A phenylalanine near the end of the target's last helix lay among the hydrophobic side chains of the starting binder, within reach of each binder helix. The target was a transcription regulator PadR N-terminal domain-containing protein from Candidatus Campbellbacteria, and the design was a three-helix minibinder of 76 residues.

Target sequence: MPIKNFLVLSILYSGQSKEVSEIYQILLLEYEIEISLSGLYVVINKMKKDKLIYSRYADGKKYVLTITQTGKEEFNETKKILEKVFSKIY

Starting binder: QEEDLSIKELAKLVEEFIKEIRNSKNYRPVSKKYLKYMRYALIFMRVLAEAGLKKAKAYYKEWKRIRKELKKEKKQ

Predicted complex (target, then binder):
């Protein structure tokens, strides 16, 4: 799984739907990830194609992203891998 | 910057780095190329800590210290 995919899944993991702009701000401001907005759309479109996230039209006007059950499963599997590797630090 | 690092590739780099630390008290920088990828590792440790992994805070602190030391060597 690409690193940016994992970060997007983590942002959406709670089941809270978010606009792309909200994900972008979190990546830039909280995680300090070097990514353009267009680069983020490339990541998101691939993740939608892989069925990890789903887009829907909400509240009559907003286009939001939501994590799928597959996305949650992939996040949890990847989280376990990272936990095992990082525990070896000490 | 343009590299699409995968979780598998990051895990491999972290394992190699841990081996270097354990085999030497004064680890040589595995390679200054790892400095960039350690940033992603720090981000993931923060994510894991927020997801409830208690040890992730300790991992974050140790990795942040190591990355800071490697950055000082970059200025040679």
């Amino acid at each position: 799984m690409p690193i940016k995919n994992f970060l997007v899944l983590s942002i959406l993991y709670s089941g809270q739907s978010k606009e792309v702009s909200e994900i972008y701000q979190i990546l830039l401001l909280e995680y300090e990830i070097e990514i353009s907005l267009s680069g983020l759309y490339v990541v998101i479109n691939k993740m939608k194609k892989d069925k990890l996230i789903y887009s829907r039209y909400a509240d009559g006007k907003k286009y939001v992203l939501t994590i799928t059950q597959t996305g949650k499963e992939e996040f949890n599997e990847t989280k376990k891998i990272l936990e095992k590797v990082f525990s070896k630090i000490y | 910057q343009e590299e699409d690092l995968s979780i598998k590739e990051l895990a491999k780099l972290v394992e190699e780095f841990i081996k270097e630390i354990r085999n030497s008290k004064n680890y040589r920088p595995v390679s200054k190329k790892y400095l960039k990828y350690m940033r992603y590792a720090l981000i993931f440790m923060r994510v894991l800590a927020e997801a409830g992994l208690k040890k992730a805070k300790a991992y974050y602190k140790e990795w942040k210290r190591i990355r800071k030391e490697l950055k000082k060597e970059k200025k040679q």

Every structure and outcome described here came from computation, and none was measured. Each step made its changes to the working design, meaning the best binder up to that point.

## Step 1: A51F

Our calculations indicated that A51F favored complex formation. The alanine, on binder helix 2, had only grazed target K79, whereas the phenylalanine reached target S10, Y13, F75 and K79. The ring probably covered a partly aromatic patch that a methyl group had left open. Although binder L5 lost its backbone hydrogen bond to target I3, binder E3 gained a salt bridge to target K4. This variant became the working design.

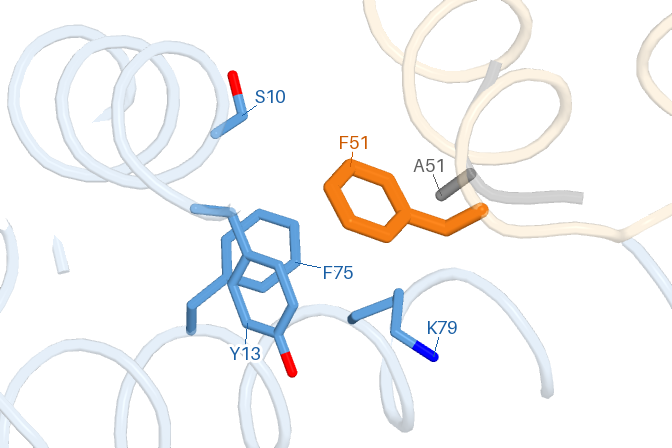
A51F, with the old side chain in gray, the new one in orange, and target S10, Y13, F75 and K79 in blue. Throughout, dashed lines are the polar contacts of just the one model drawn; the text counts only contacts that most of the models share.

## Step 2: S6L, L48K and K55W

Modeling suggested that, with S6L, L48K and K55W, the binder lost much of its affinity. No reliable complex emerged, so only the old contacts offered clues. Binder S6 and K55 had been peripheral, but L48 on helix 2 had rested against target L82, E83 and F86. Burying a charge there may have been costly, though that change was not tested alone.

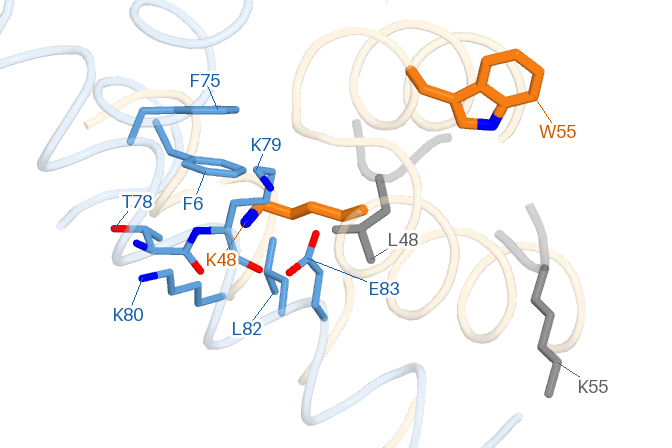
L48K and K55W laid onto the earlier design's pose, with target residues including F75, K79, L82 and E83.

## Step 3: I18V and E50L

In predicted binding, the I18V and E50L variant was impaired. On helix 1, I18 had touched target F86 and I89, and the shorter valine kept only I89, perhaps weakening the hydrophobic packing. Binder position 50 merely brushed target Y31 with either side chain. The working design stayed as it was.

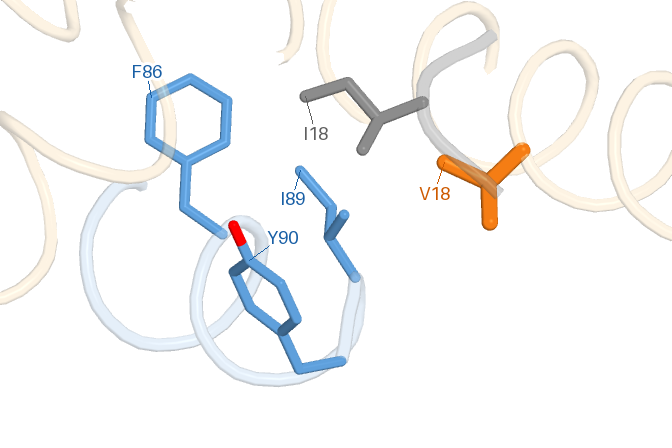
I18V beside target F86, I89 and Y90.

## Step 4: R22F and K55Y

As a result of R22F and K55Y, computed affinity fell sharply, and the binder could not be placed with confidence. Both original side chains, on helices 1 and 3, had only skimmed target Y90. Such faint contacts did not explain the size of the loss, and both changes were dropped.

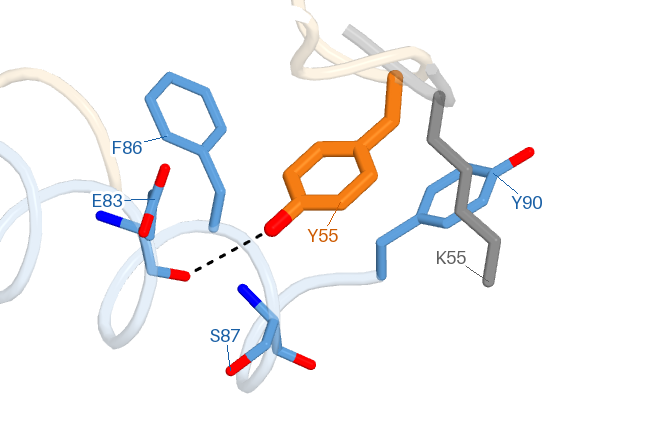
K55Y with target E83, F86, S87 and Y90.

## Step 5: R39W and Y59V

The calculations indicated that R39W with Y59V strongly disfavored complex formation. Binder R39 on helix 2 had hydrogen-bonded to the backbone of target E32, and binder Y59 on helix 3 to that of target Y90. A rigid tryptophan and a short, nonpolar valine might have forfeited those bonds, but there was no dependable structure in which to check. Neither was kept.

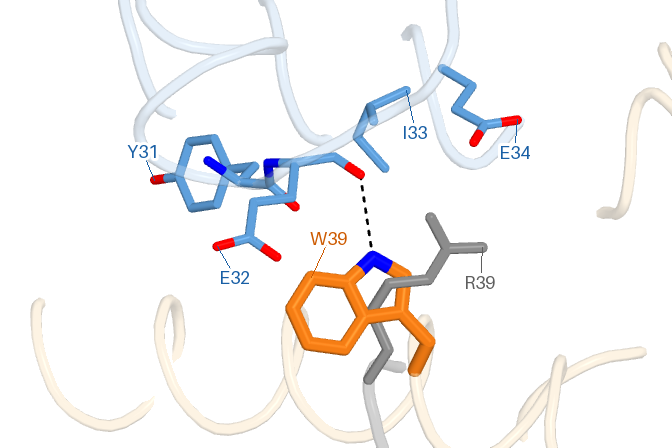
R39W near target Y31, E32, I33 and E34.

## Step 6: L48Y and F51Y

Upon L48Y and F51Y, the binder lost a great deal of modeled affinity, and its placement became uncertain. L48 had lain against target L82, E83 and F86, and F51 against the patch around target Y13 and F75. Extra bulk at 48, or hydroxyls buried without hydrogen-bond partners, could have been responsible. The working design kept L48 and F51.

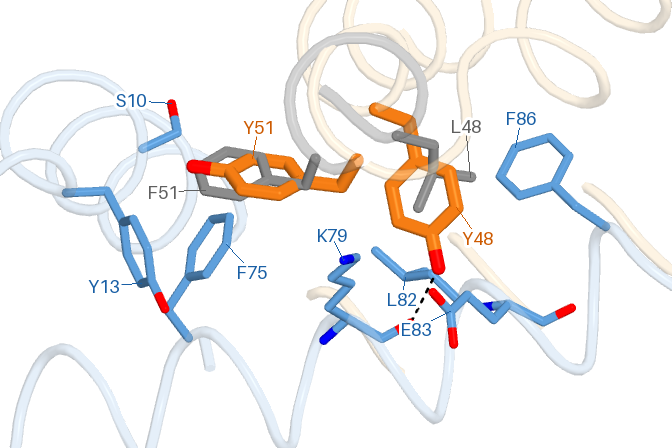
L48Y and F51Y among target S10, Y13, F75, K79, L82, E83 and F86.

## Step 7: E3G and Y59M

Predicted binding of the E3G and Y59M variant was essentially unchanged. Glycine removed the salt bridge between the binder's opening loop and target K4. Methionine gave up the hydrogen bond to target Y90 but contacted target F86, I89 and Y90. Either the new packing offset the losses or those polar contacts mattered little. The changes were not carried forward.

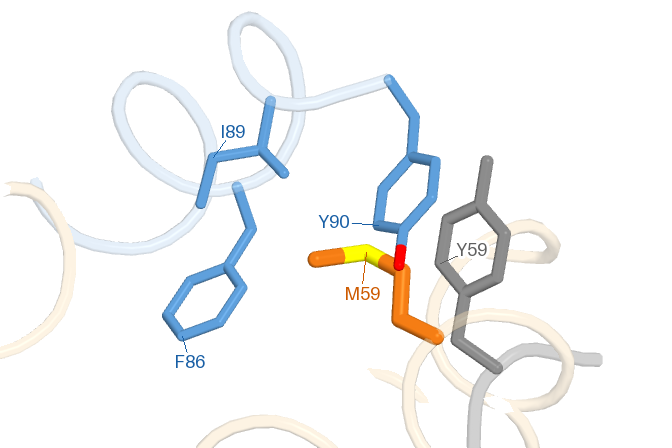
Y59M with target F86, I89 and Y90.

## Step 8: I7L and K19E

With I7L and K19E, expected affinity decreased. Leucine, at the start of helix 1, preserved the backbone hydrogen bond to target M1 and the contacts with target F6 and T78, but lost I3 and L82. Binder position 19 had no lasting target contact either way, so the altered branching at 7 was the likelier cause. Both changes were set aside.

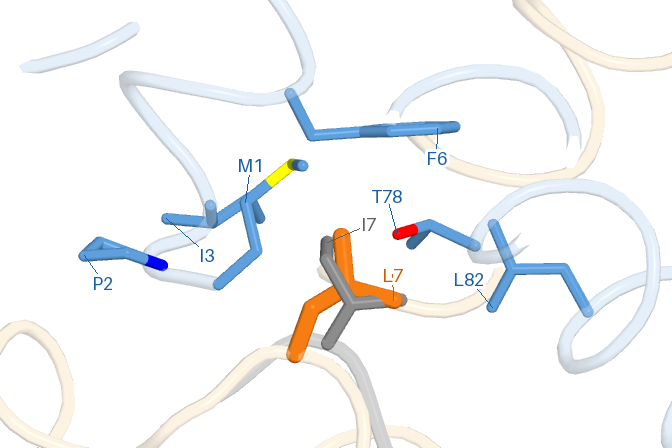
I7L among target M1, P2, I3, F6, T78 and L82.

## Step 9: Q1S and E62R

Our calculations indicated that Q1S and E62R together favored complex formation. Neither the binder's first residue nor position 62 on helix 3 touched the target consistently, before or after, so the contacts left the gain unexplained. Both changes entered the working design.

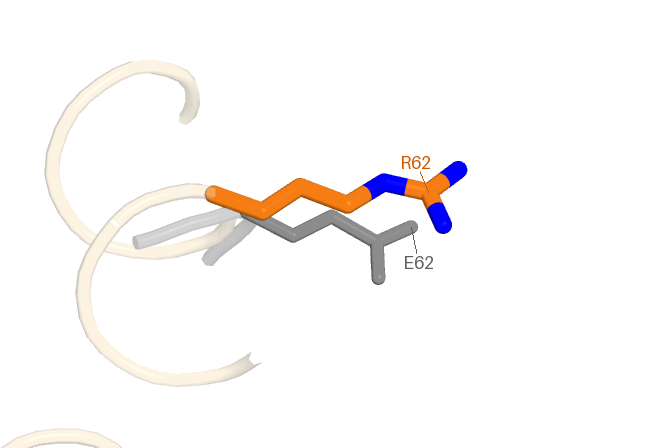
E62R, with no target residue near enough to be drawn.

## Step 10: I7L and E50K

Modeling suggested that I7L with E50K cost the binder affinity. K50 on helix 2 only grazed target S10 and I11. L7 touched target M1, P2, I3, F6 and T78 but again missed L82. That recurring loss suggested, without isolating the change, that isoleucine's shape spanned this site better. The working design kept I7 and E50.

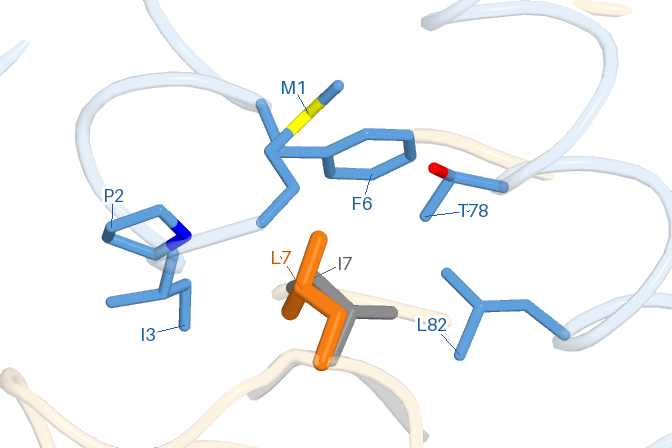
I7L with target M1, P2, I3, F6, T78 and L82.

## Step 11: D4A, M45A and K55R

In predicted binding, the D4A, M45A and K55R variant was improved. Arginine settled against target Y90, which lysine had scarcely reached. A45 on helix 2 still touched target F86, and binder W63 gained contact with that ring as binder V14 lost it. Loop position 4 made no stable target contact. Repacking around the target's end may have helped, but no single change could be credited, and all were carried forward.

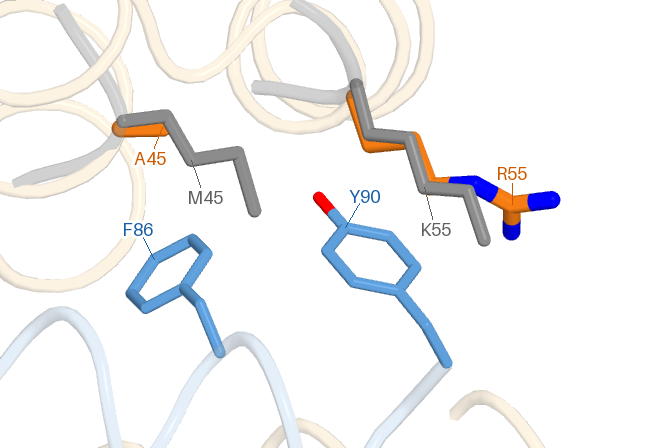
M45A and K55R beside target F86 and Y90.

## Step 12: E3M and A11V

After E3M and A11V, computed affinity held about level. Methionine traded the salt bridge to target K4 for nonpolar contact with target I3, and valine on helix 1 met target V85 more fully. Losses elsewhere, including binder I7's contact with target L82, may have canceled any benefit. Neither change was adopted.

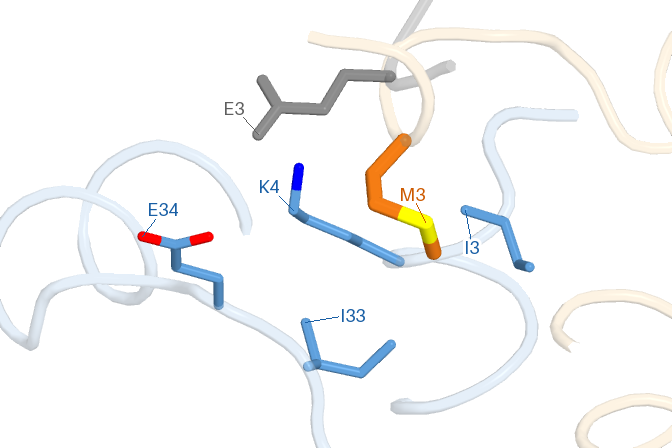
E3M near target I3, K4, I33 and E34.

## Step 13: L48H and A56W

The calculations indicated that L48H with A56W heavily disfavored complex formation, leaving no trustworthy model of the complex. L48 had nestled among target K79, L82, E83 and F86, while A56 on helix 3 had just reached F86. A polar ring at 48 or crowding at 56 could each have disrupted the fit. Both changes were discarded.

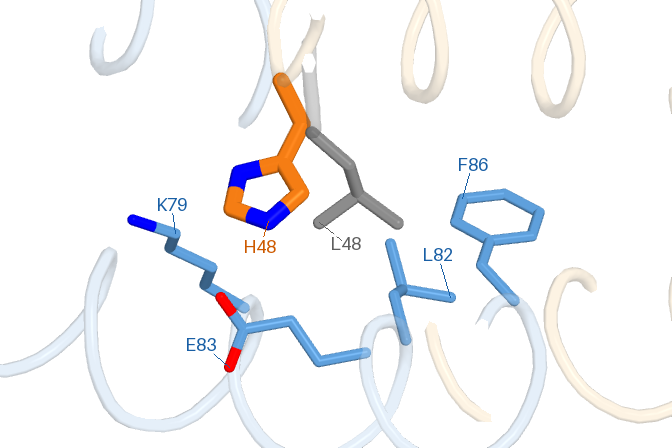
L48H with target K79, L82, E83 and F86.

## Step 14: L48I and R55K

Upon L48I and R55K, the binder lost much of its modeled affinity and had no convincing position on the target. R55 had leaned on target Y90, but earlier working designs had tolerated lysine there. Suspicion therefore fell on L48I, which kept the hydrophobicity but moved the branch next to the backbone, perhaps spoiling the fit against target L82 and F86. The working design was unaltered.

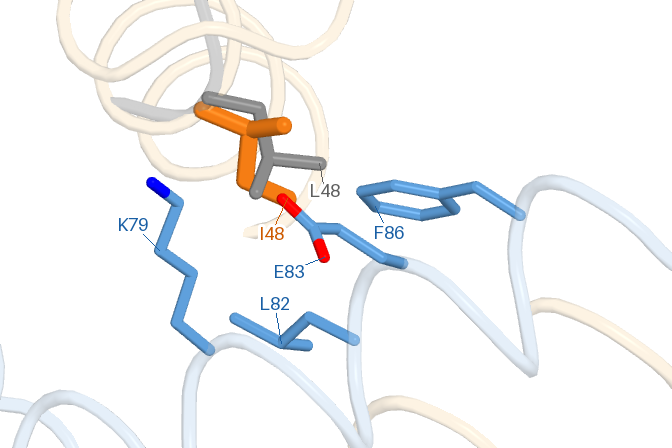
L48I with target K79, L82, E83 and F86.

## Step 15: F44I and R67K

Predicted binding of the F44I and R67K variant was severely impaired. Isoleucine on helix 2 still met target L82 and F86 but exchanged target I3 for F6. On helix 3, lysine failed to keep arginine's salt bridge to target E32. Losing the broad ring, the charge pair or both could have mattered, and neither change was retained.

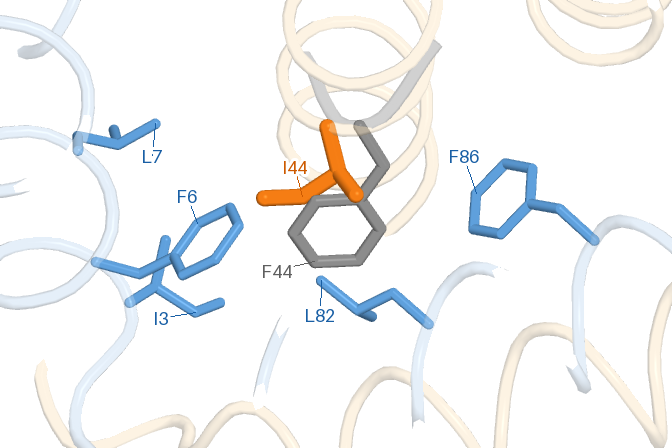
F44I among target I3, F6, L7, L82 and F86.

## Step 16: L53N

With L53N, expected affinity stayed about the same. This binder loop residue brushed target F86 as leucine and target E83 as asparagine, so it probably contributed little in either form. The working design kept leucine.

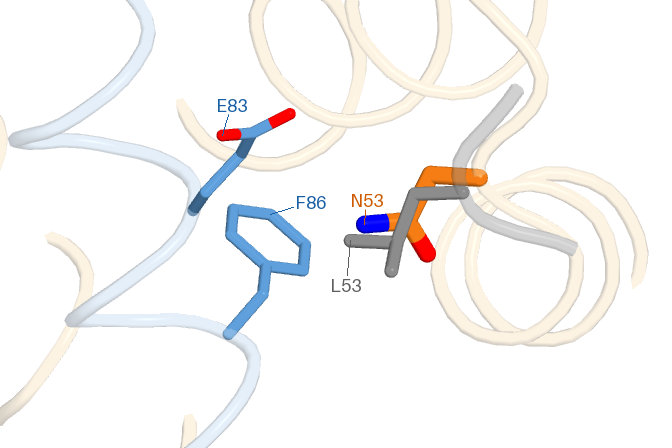
L53N near target E83 and F86.

## Step 17: A11Y

Our calculations indicated that A11Y strongly disfavored complex formation. Alanine had lightly touched target I81, L82 and V85, and tyrosine made fuller contact with I81 and V85, so the contacts alone did not explain the loss. Since valine had been tolerated alongside E3M, this face of helix 1 may have had room only for a small side chain. Alanine stayed.

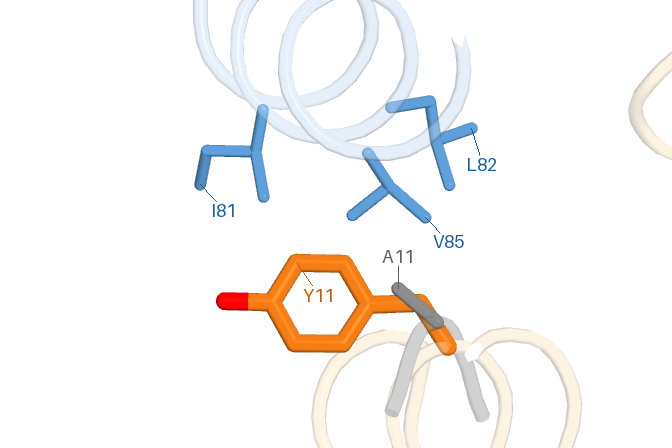
A11Y beside target I81, L82 and V85.

## Step 18: E15Y and R39H

Modeling suggested that, upon E15Y and R39H, the binder gained affinity. On helix 1, glutamate had touched target V85, while tyrosine extended across target V85, K88 and I89, plausibly covering more nonpolar surface. H39 hydrogen-bonded to the backbone of target Y31 instead of E32 and rested against E32, which also gained a salt bridge from binder K71. The contributions could not be separated, and both changes joined the working design.

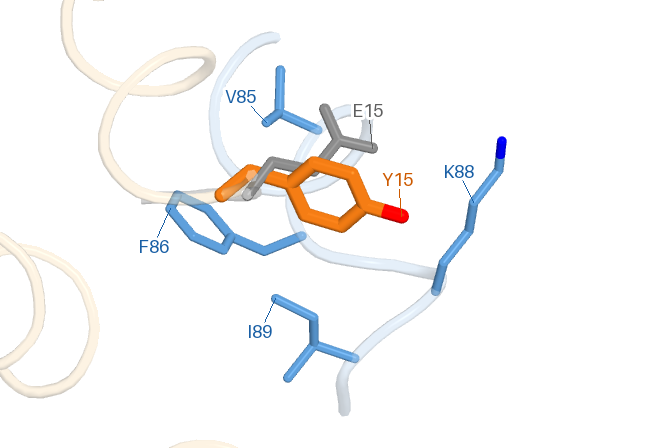
E15Y with target V85, F86, K88 and I89.

## Step 19: S6N, F44Y and Y59R

In predicted binding, the S6N, F44Y and Y59R variant was greatly impaired. Binder position 6 remained peripheral, and Y44 kept the contacts with target I3, L82 and F86. R59 lost target I89 but hydrogen-bonded to the backbone of target Y90. Placing a hydroxyl in the oily surroundings of 44, or a charge at 59, may have been costly. None of the changes was kept.

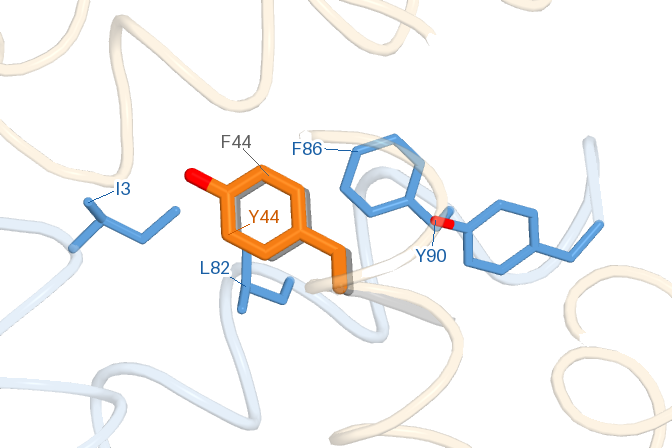
F44Y among target I3, L82, F86 and Y90.

## The final design and its target

The best design was the one from step 18, carrying Q1S, D4A, E15Y, R39H, M45A, A51F, K55R and E62R. It was predicted to bind far better than the start, with a confidently modeled interface.

Final binder: SEEALSIKELAKLVYEFIKEIRNSKNYRPVSKKYLKYMHYALIFARVLAEFGLKRAKAYYKRWKRIRKELKKEKKQ

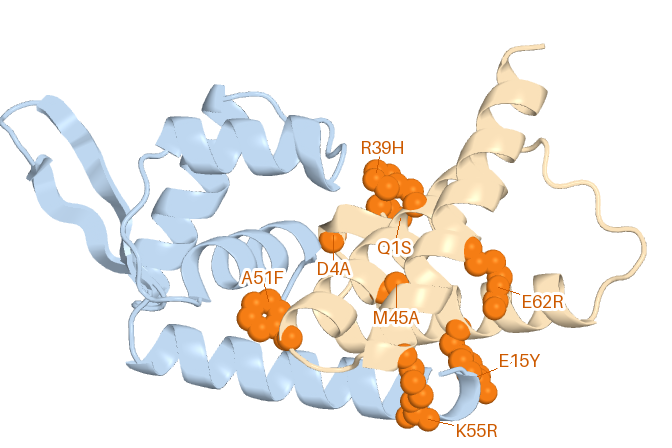
The whole final complex, with the target in pale blue, the binder in pale orange and the side chains that differ from the start as orange spheres.

The predictions favored a closely fitted hydrophobic center: binder I7 reaching from target I3 to L82, F44 and L48 against target L82 and F86, and F51 on the patch around target Y13 and F75. Of the adopted changes, only A51F was tested alone. Around that center, the preferred designs had a small residue at binder position 11, isoleucine at 18, tyrosine at 15 along target V85 to I89, and R55 and Y59 beside target Y90. Polar binder residues H39, R46, R67 and K71 met the acidic edge at target E30 and E32.

The predictions disfavored a bulky ring at binder position 11 and every variant that replaced I7, F44 or L48, even with a close chemical relative, although those replacements always came with other changes. Binder loop positions 3 and 53 appeared more forgiving.